Mutating a minibinder against a DUF4268 domain-containing protein

The target is a DUF4268 domain-containing protein from Flavobacteriia.

Target sequence: MYQILITLFSKEEAKRIKHEFWTAFGSYMKLQPNAEGRRINWINYKTGIKGLFFKTDVFNRHAEISVQVAHPDPSYQQMIWEQLEEFELVFASYCGDDWVWEKNDFSDEGKPISSIRLKLDQVSIYRESDWAEIIRFLKENSIALDAFWVDHKASFDLFK

Starting binder sequence: NPLFDVIDKQNDLIDKLEKEGAEKNKVEIAILRRRLAKMEARADELYGPEYAVHKREYEARRRARQ

Structure prediction before any mutation:
Amino acid sequence: MYQILITLFSKEEAKRIKHEFWTAFGSYMKLQPNAEGRRINWINYKTGIKGLFFKTDVFNRHAEISVQVAHPDPSYQQMIWEQLEEFELVFASYCGDDWVWEKNDFSDEGKPISSIRLKLDQVSIYRESDWAEIIRFLKENSIALDAFWVDHKASFDLFK
Amino acid sequence: NPLFDVIDKQNDLIDKLEKEGAEKNKVEIAILRRRLAKMEARADELYGPEYAVHKREYEARRRARQ
Repeated sequence: MYQILITLFSKEEAKRIKHEFWTAFGSYMKLQPNAEGRRINWINYKTGIKGLFFKTDVFNRHAEISVQVAHPDPSYQQMIWEQLEEFELVFASYCGDDWVWEKNDFSDEGKPISSIRLKLDQVSIYRESDWAEIIRFLKENSIALDAFWVDHKASFDLFK
Repeated sequence: NPLFDVIDKQNDLIDKLEKEGAEKNKVEIAILRRRLAKMEARADELYGPEYAVHKREYEARRRARQ
């Protein structure tokens, strides 16, 4: 009995597992309407604001949901971030106050961004027994983030 | 100038929210006014007389809409 050995993955197996996870999450969210009652793409969320992204990610040691400000014009990136900062208490009323706000952060590609991140630690995309907990975490926080955005996105229309 | 453009659009948004319902939108308006004050202070610090001229021209256009 060598359960430790089941954590060894080929590159091809890791890719298959990631595809299976995101297919499962997508299917789970398919029936979930957003705060406006619409069917939306929860995995590729559309904020309607250039350079503003809501992302979900799952890794070997944690899962994450984030707001990322990655506008190509640094002035707009800073102004969008500072507008979000003015809404921090409102954001917390929808999403909670456990999110980490980081003005000077980096994207997965190494680009300078500003971010608001919430992590679920000690879970793995490669441990299928974690998937129910990960999916619940991503779903609950995506719904909260969408509710915030639906109610307050008009205050960001100046950045379109 | 991006900062001037954003300031103008923020003023316009606040005007719209006040017109739609100042009481129902009072929290949102307060948040946006606080942000606007910070942006205007930055514009004055960075641009001085250039911003003063811009603000005067904007206010003239704004009054003409009313």

All structures and outcomes here are computed rather than measured, so real binding may differ.

What would you expect P2K with Y47F to do to binding strength, if anything?

Result: The pair is predicted to strengthen it, and this variant becomes the incumbent, the design on which further mutations are made. In binder helix 1, Pro2 rests against target Tyr76. Lys2 keeps that contact and adds a salt bridge to target Asp73. Position 47, in helix 2, has no steady target contact as Tyr or Phe. The new charge pair is a plausible explanation, but neither mutation is tested alone.

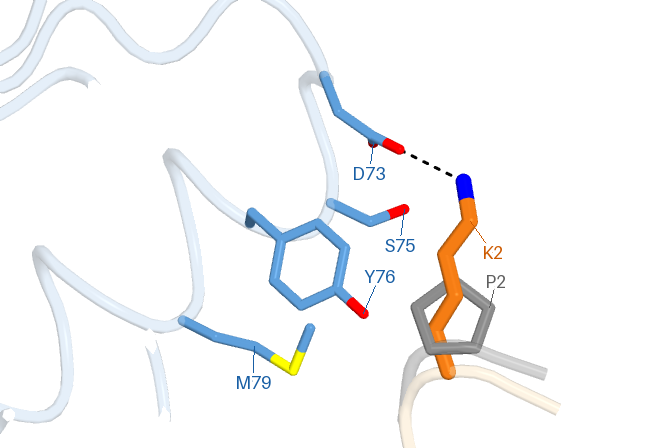
P2K beside target Asp73 and Tyr76, with the old side chain gray, the new one orange and target residues blue. Each close-up shows one of several predicted models, with close polar atoms joined by dashes; the description keeps to bonds found in a majority of the models.

True or false: would I31P impair recognition of the target?

Result: True; predicted recognition falls sharply, and the incumbent stays. Ile31, in binder helix 2, lies against target Glu86 and Phe87, whereas the variant has no reliable placement on the target. Proline offers less nonpolar surface and lacks a backbone NH, so it may both loosen the packing and disturb the helix.

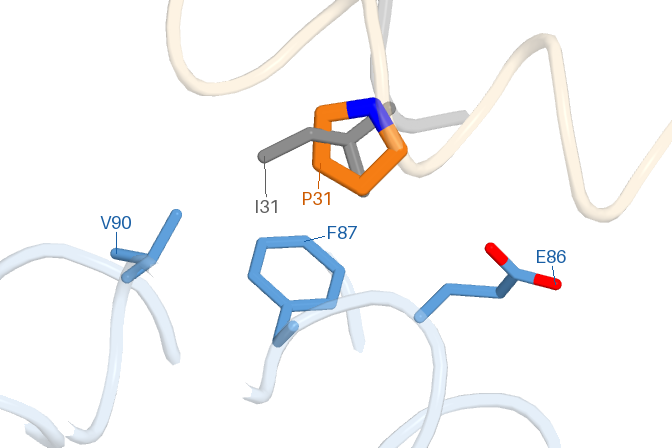
I31P with target Glu86, Phe87 and Val90.

How does R34Y stack up against the incumbent on binding?

Result: Far behind it in the prediction, so it is dropped. Arg34, in binder helix 2, forms a salt bridge with target Glu86. With tyrosine there, the binding arrangement becomes uncertain, probably because a neutral ring cannot replace the charge pair.

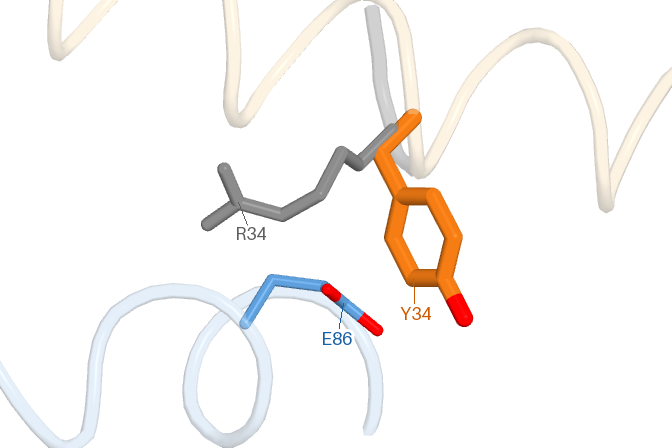
R34Y with target Glu86.

What effect, if any, would you expect from L32S?

Result: Predicted binding is much weaker, and Leu32 stays. This binder helix 2 residue nestles against target Phe87 and Ser155. Small, polar serine probably leaves that space unfilled, and the variant finds no convincing fit.

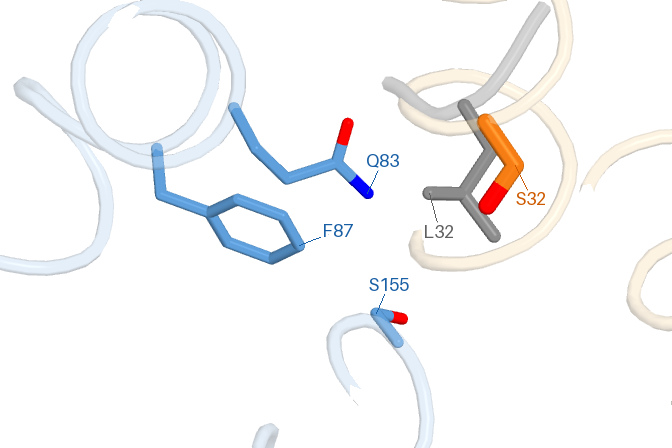
L32S with target Gln83, Phe87 and Ser155.

A22P with E57R would impair recognition of the target. True?

Result: Not true; predicted recognition stays about the same, and the pair is not adopted. Binder positions 22, in helix 2, and 57, in helix 3, make no lasting target contact before or after, which is consistent with the small difference.

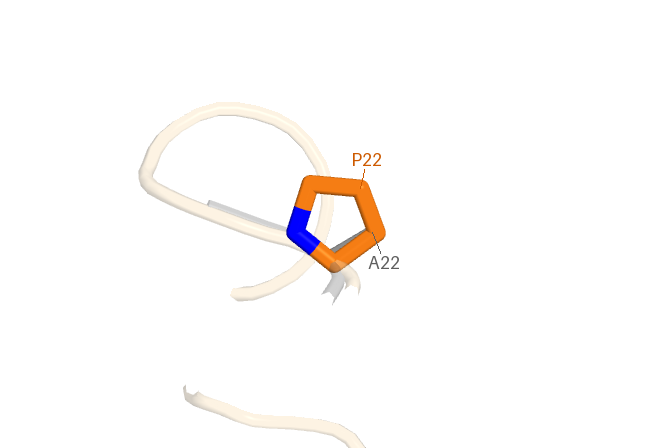
A22P, with no target residue near enough to draw.

How does I31Y compare with the incumbent?

Result: It falls far behind in predicted binding and is discarded. Binder Ile31's fit against target Glu86 and Phe87 gives way to an uncertain complex. Tyrosine suits a helix better than proline does, yet both fare badly, suggesting that this site favors isoleucine's size and aliphatic shape.

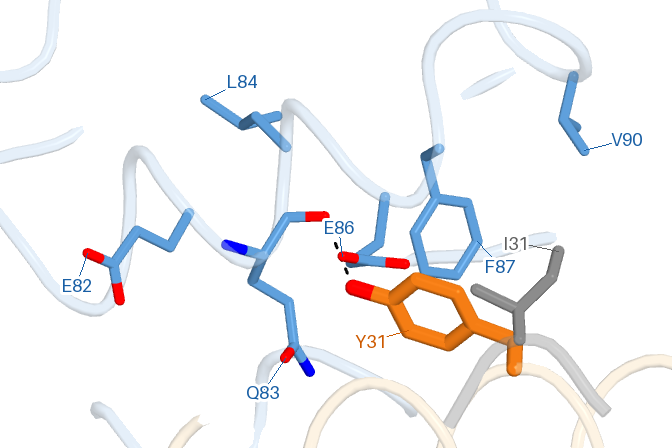
I31Y with target Gln83, Glu86, Phe87 and Val90.

What would K2P with L13Q do to binding strength?

Result: They are predicted to weaken it greatly, and neither is kept. In binder helix 1, Lys2 contacts target Asp73 and Tyr76, while Leu13 leans on target Ser155. The variant cannot be placed with confidence. Restoring proline removes a positive charge and glutamine makes a nonpolar contact polar, but their shares of the loss cannot be separated.

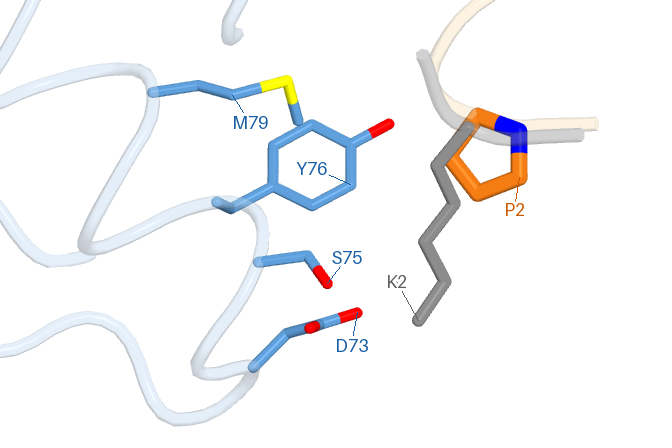
K2P with target Asp73 and Tyr76.

I31K with L32S would impair recognition. True?

Result: True; modelled recognition is severely impaired, and the incumbent holds. Binder Ile31 and Leu32 both touch target Phe87, and with lysine and serine in their places no dependable complex emerges. L32S alone already causes a large loss, so this variant says little about Lys31 itself.

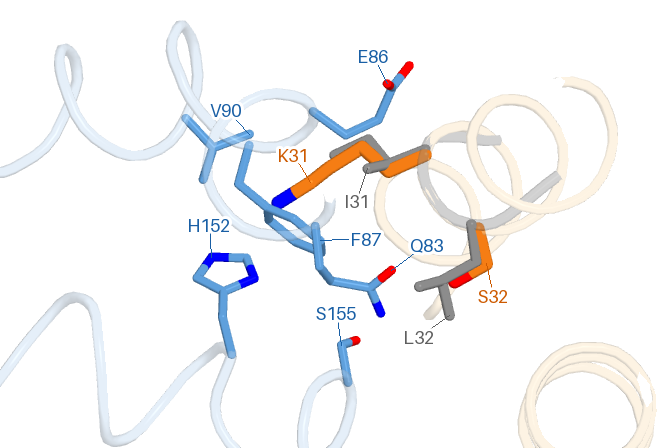
I31K and L32S laid onto the earlier design's pose, with target Glu86, Phe87 and Ser155.

Where does V27E with R35L stand against the incumbent?

Result: Far behind on predicted binding, so both are dropped. In binder helix 2, Val27 has no steady target contact, but Arg35 lies along target Glu82 and Glu86 and forms a salt bridge with Glu82. The variant's position on the target is unresolved. Removing a positive charge while adding a negative one may suit this acidic surface poorly, though neither change is isolated.

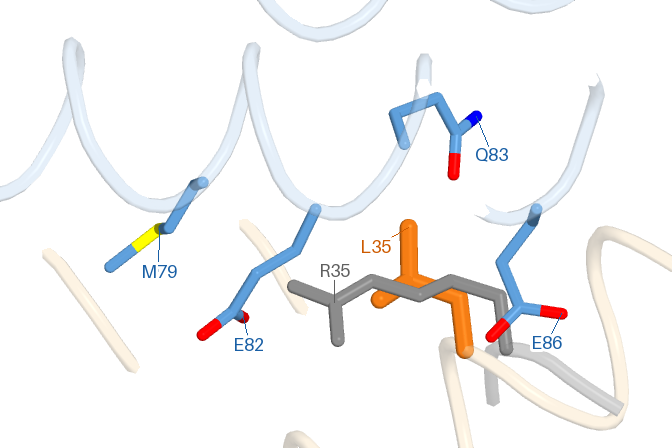
R35L with target Glu82, Gln83 and Glu86.

What change in binding would you expect from K2N with R35K?

Result: A large predicted weakening, leaving the incumbent in place. Binder Lys2 and Arg35 pair with target Asp73 and Glu82 respectively, while the variant has no clear binding arrangement. Asparagine gives up the charge at position 2. Lysine retains it at position 35 but lacks arginine's reach and broad guanidinium group. Either difference could matter.

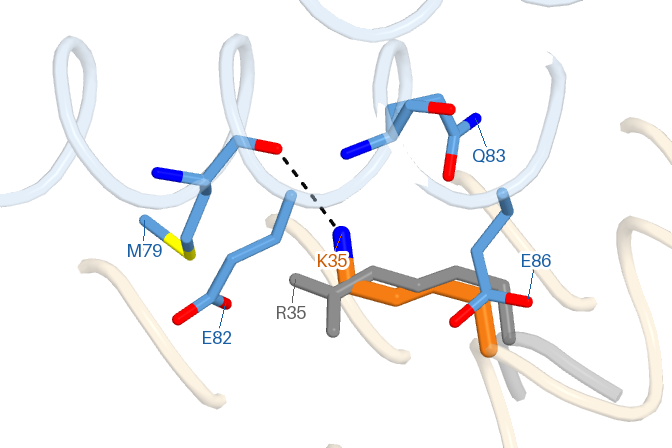
R35K with target Glu82, Gln83 and Glu86.

L13I would impair recognition of the target. True?

Result: True; predicted recognition is impaired, though less severely than in the earlier losses, and Leu13 stays. Binder Leu13 touches target Ser155, but the Ile13 variant is not reliably positioned. Isoleucine is the same size and branches nearer the backbone, so shape seems to matter here.

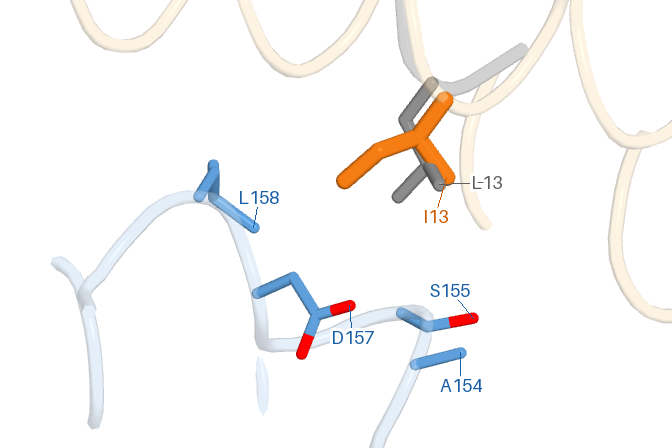
L13I with target Ala154, Ser155 and Leu158.

How does I31V with L32F measure up to the incumbent?

Result: Its computed binding is far behind, and it is set aside. Binder Ile31 and Leu32 sit together against target Phe87. Shrinking one while enlarging the other leaves no trustworthy fit. Both replacements are hydrophobic, so that property alone appears insufficient, although the loss cannot be assigned to either.

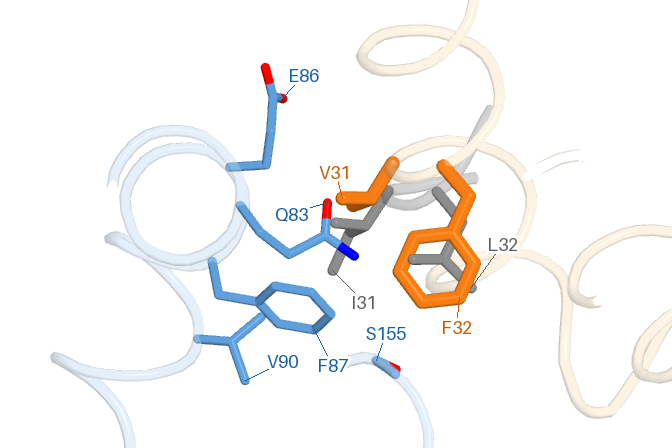
I31V and L32F with target Glu86, Phe87 and Ser155.

What would you expect D44E with L46E to do to binding strength?

Result: They are predicted to strengthen it greatly, and the variant becomes the incumbent. Neither position in binder helix 2 steadily touches the target before or after, so their contacts do not explain the gain. Glutamate favors helices more than aspartate does and suits solvent better than leucine, so an effect on the binder's own fold is possible. Neither mutation can take the credit alone.

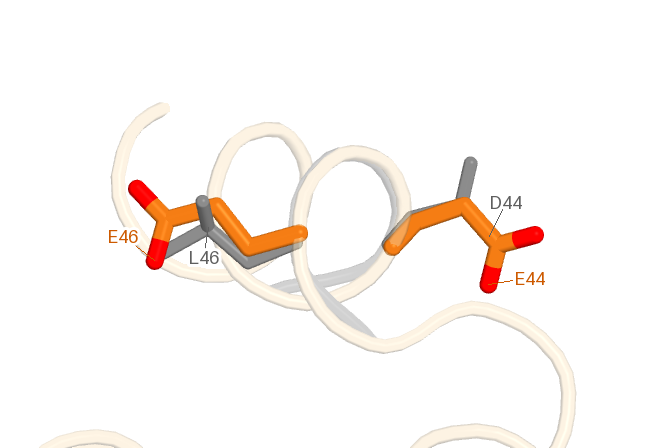
D44E and L46E, with no target residue near enough to draw.

V6N would impair recognition. True?

Result: True; recognition is expected to suffer badly, and Val6 is retained. From binder helix 1, it tucks against target Met79, Leu158 and Phe159. The Asn6 variant has no well-defined placement, probably because a polar amide finds few hydrogen-bond partners in such a hydrophobic patch.

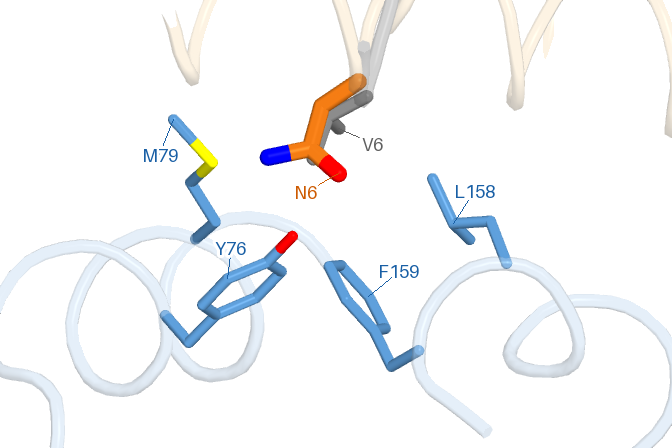
V6N with target Tyr76, Met79, Leu158 and Phe159.

How does K9E with K38Y stack up against the incumbent?

Result: Far behind in modelled binding, and neither is carried forward. Binder Lys9, in helix 1, lies against target Leu158, and binder Lys38, in helix 2, forms a salt bridge with target Glu86. The mutated complex is too uncertain to interpret. Glutamate shortens the side chain and reverses the charge at 9, while tyrosine removes the charge at 38. Either or both may contribute.

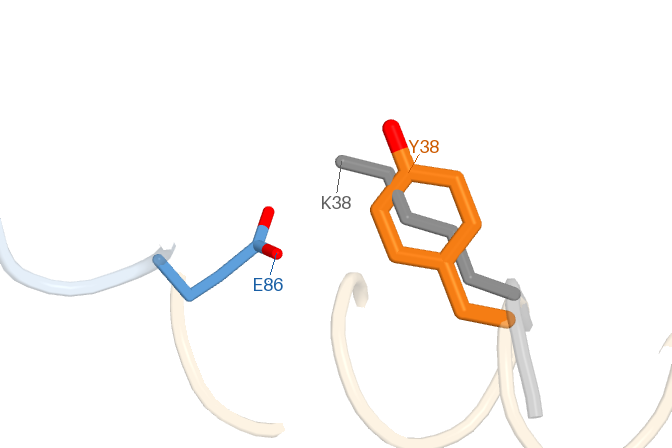
K38Y laid onto the earlier design's pose, with target Glu86.

What, if anything, would Q10W with R34Y do to binding?

Result: Predicted binding is much weaker, and the incumbent remains. Binder Gln10, in helix 1, hydrogen-bonds to target Gln83. Binder Arg34 engages target Glu86 through packing, a salt bridge and a hydrogen bond to its backbone. The variant cannot be reliably placed. R34Y alone is very damaging in an earlier incumbent and may suffice here, leaving the bulky tryptophan's effect unknown.

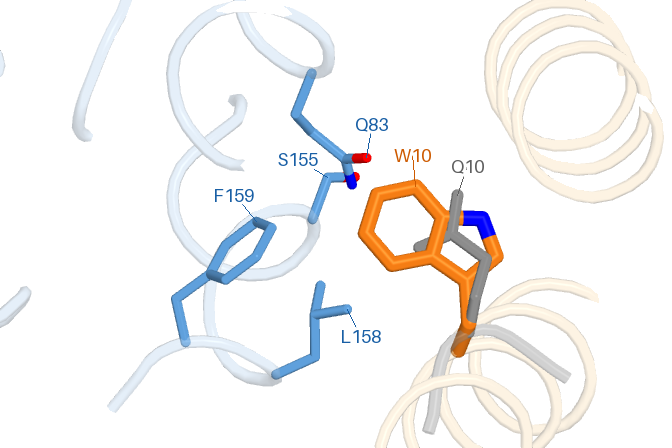
Q10W laid onto the earlier design's pose, with target Gln83, Leu158 and Phe159.

K2R with R42K would impair recognition of the target. True?

Result: True; predicted recognition drops steeply, and the pair is rejected. Binder Arg2 preserves Lys2's packing against target Asp73 and Tyr76 and its salt bridge to Asp73. In binder helix 2, however, Arg42 has a salt bridge to target Glu82, whereas Lys42 only grazes target Gln78. Binder Val6 also loses contact with target Phe159. These losses may explain the drop despite the unchanged charge, but neither mutation is tested separately.

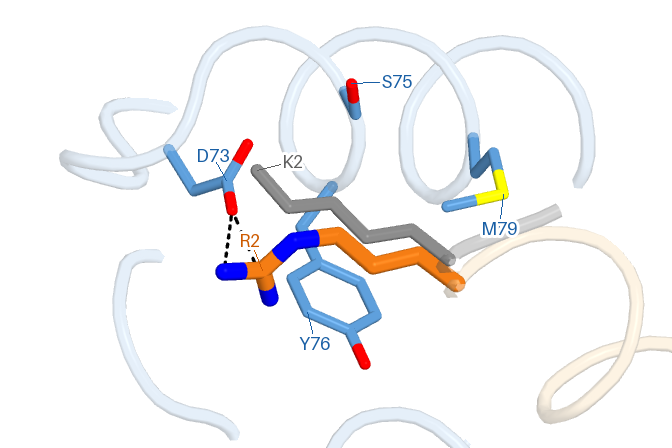
K2R with target Asp73 and Tyr76.

How does E57R alone compare with the incumbent?

Result: Ahead of it on predicted binding, so it becomes the incumbent. Position 57, in binder helix 3, has no persistent target contact as Glu or Arg, so contacts offer no explanation. A more positive binder might suit the acidic site from a distance. The same mutation gives no clear gain alongside A22P in an earlier incumbent, so its benefit may depend on the surrounding sequence.

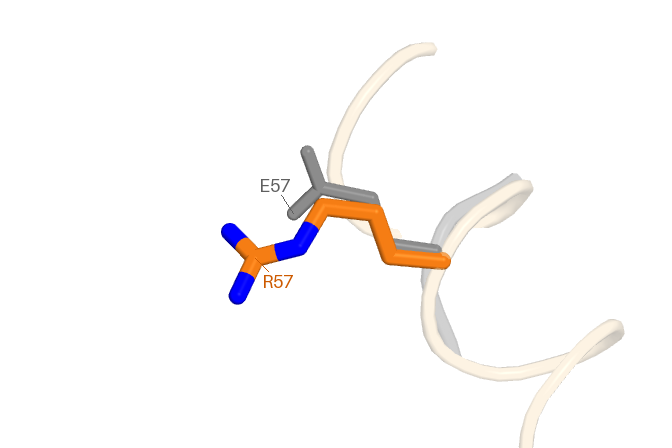
E57R, with no target residue near enough to draw.

What would you expect E59Q to do to binding strength?

Result: Little or nothing in the prediction, and it is not adopted. Neither Glu59 nor Gln59, in binder helix 3, holds a contact with the target. Removing a negative charge away from the interface does not seem to help automatically.

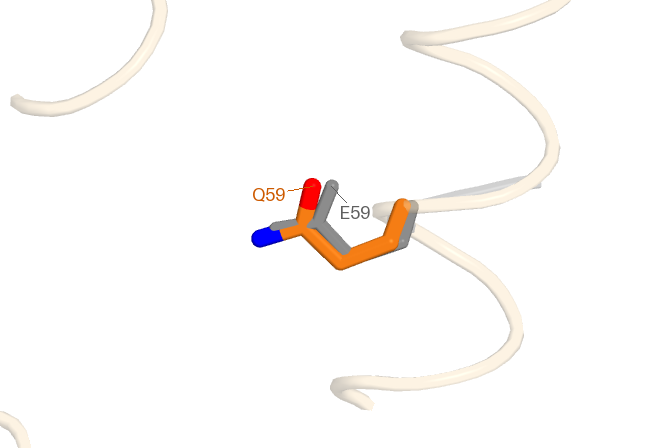
E59Q, with no target residue near enough to draw.

The best design overall carries P2K, D44E, L46E, Y47F and E57R. It is predicted to bind far better than the starting design, with a confidently modelled interface.

Final binder sequence: NKLFDVIDKQNDLIDKLEKEGAEKNKVEIAILRRRLAKMEARAEEEFGPEYAVHKRRYEARRRARQ

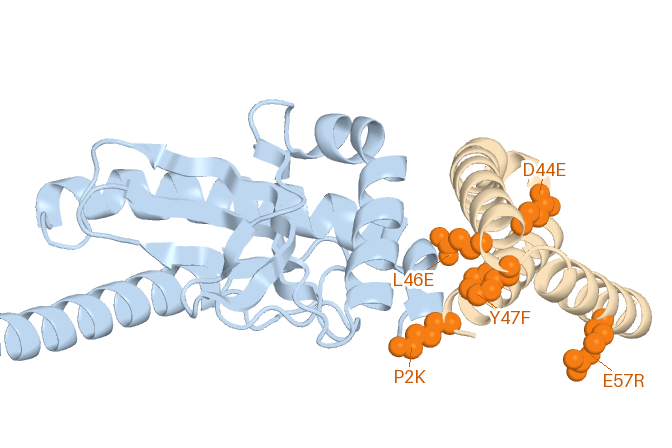
The whole final complex, with the target pale blue, the binder pale orange and side chains that differ from the start as orange spheres.

The predictions favor a binder with closely fitted aliphatic side chains on two helices. Binder Val6 meets target Tyr76, Met79 and Phe159, binder Leu13 meets target Ser155, and binder Ile31 and Leu32 cover target Phe87. Around them, binder Lys9 rests on target Leu158, binder Gln10 hydrogen-bonds to target Gln83, and binder Glu28 hydrogen-bonds to target His152 and Ser155, although no variant isolates these three.

They also favor long, positive side chains facing the target's acidic residues: binder Lys2 at target Asp73, binder Arg35 and Arg42 at target Glu82, and binder Arg34 and Lys38 at target Glu86. The evidence is clearest for Arg34, since the others change only in paired mutations.

The predictions argue against polar replacements at binder positions 6 and 32, proline or tyrosine at 31, and giving up the interface's positive charges. Even conservative swaps at the interface fare poorly, alone or in pairs. They favor preserving these contacts while exploring positions away from the target, such as 44 and 46 together and 57, where gains appear without direct contact.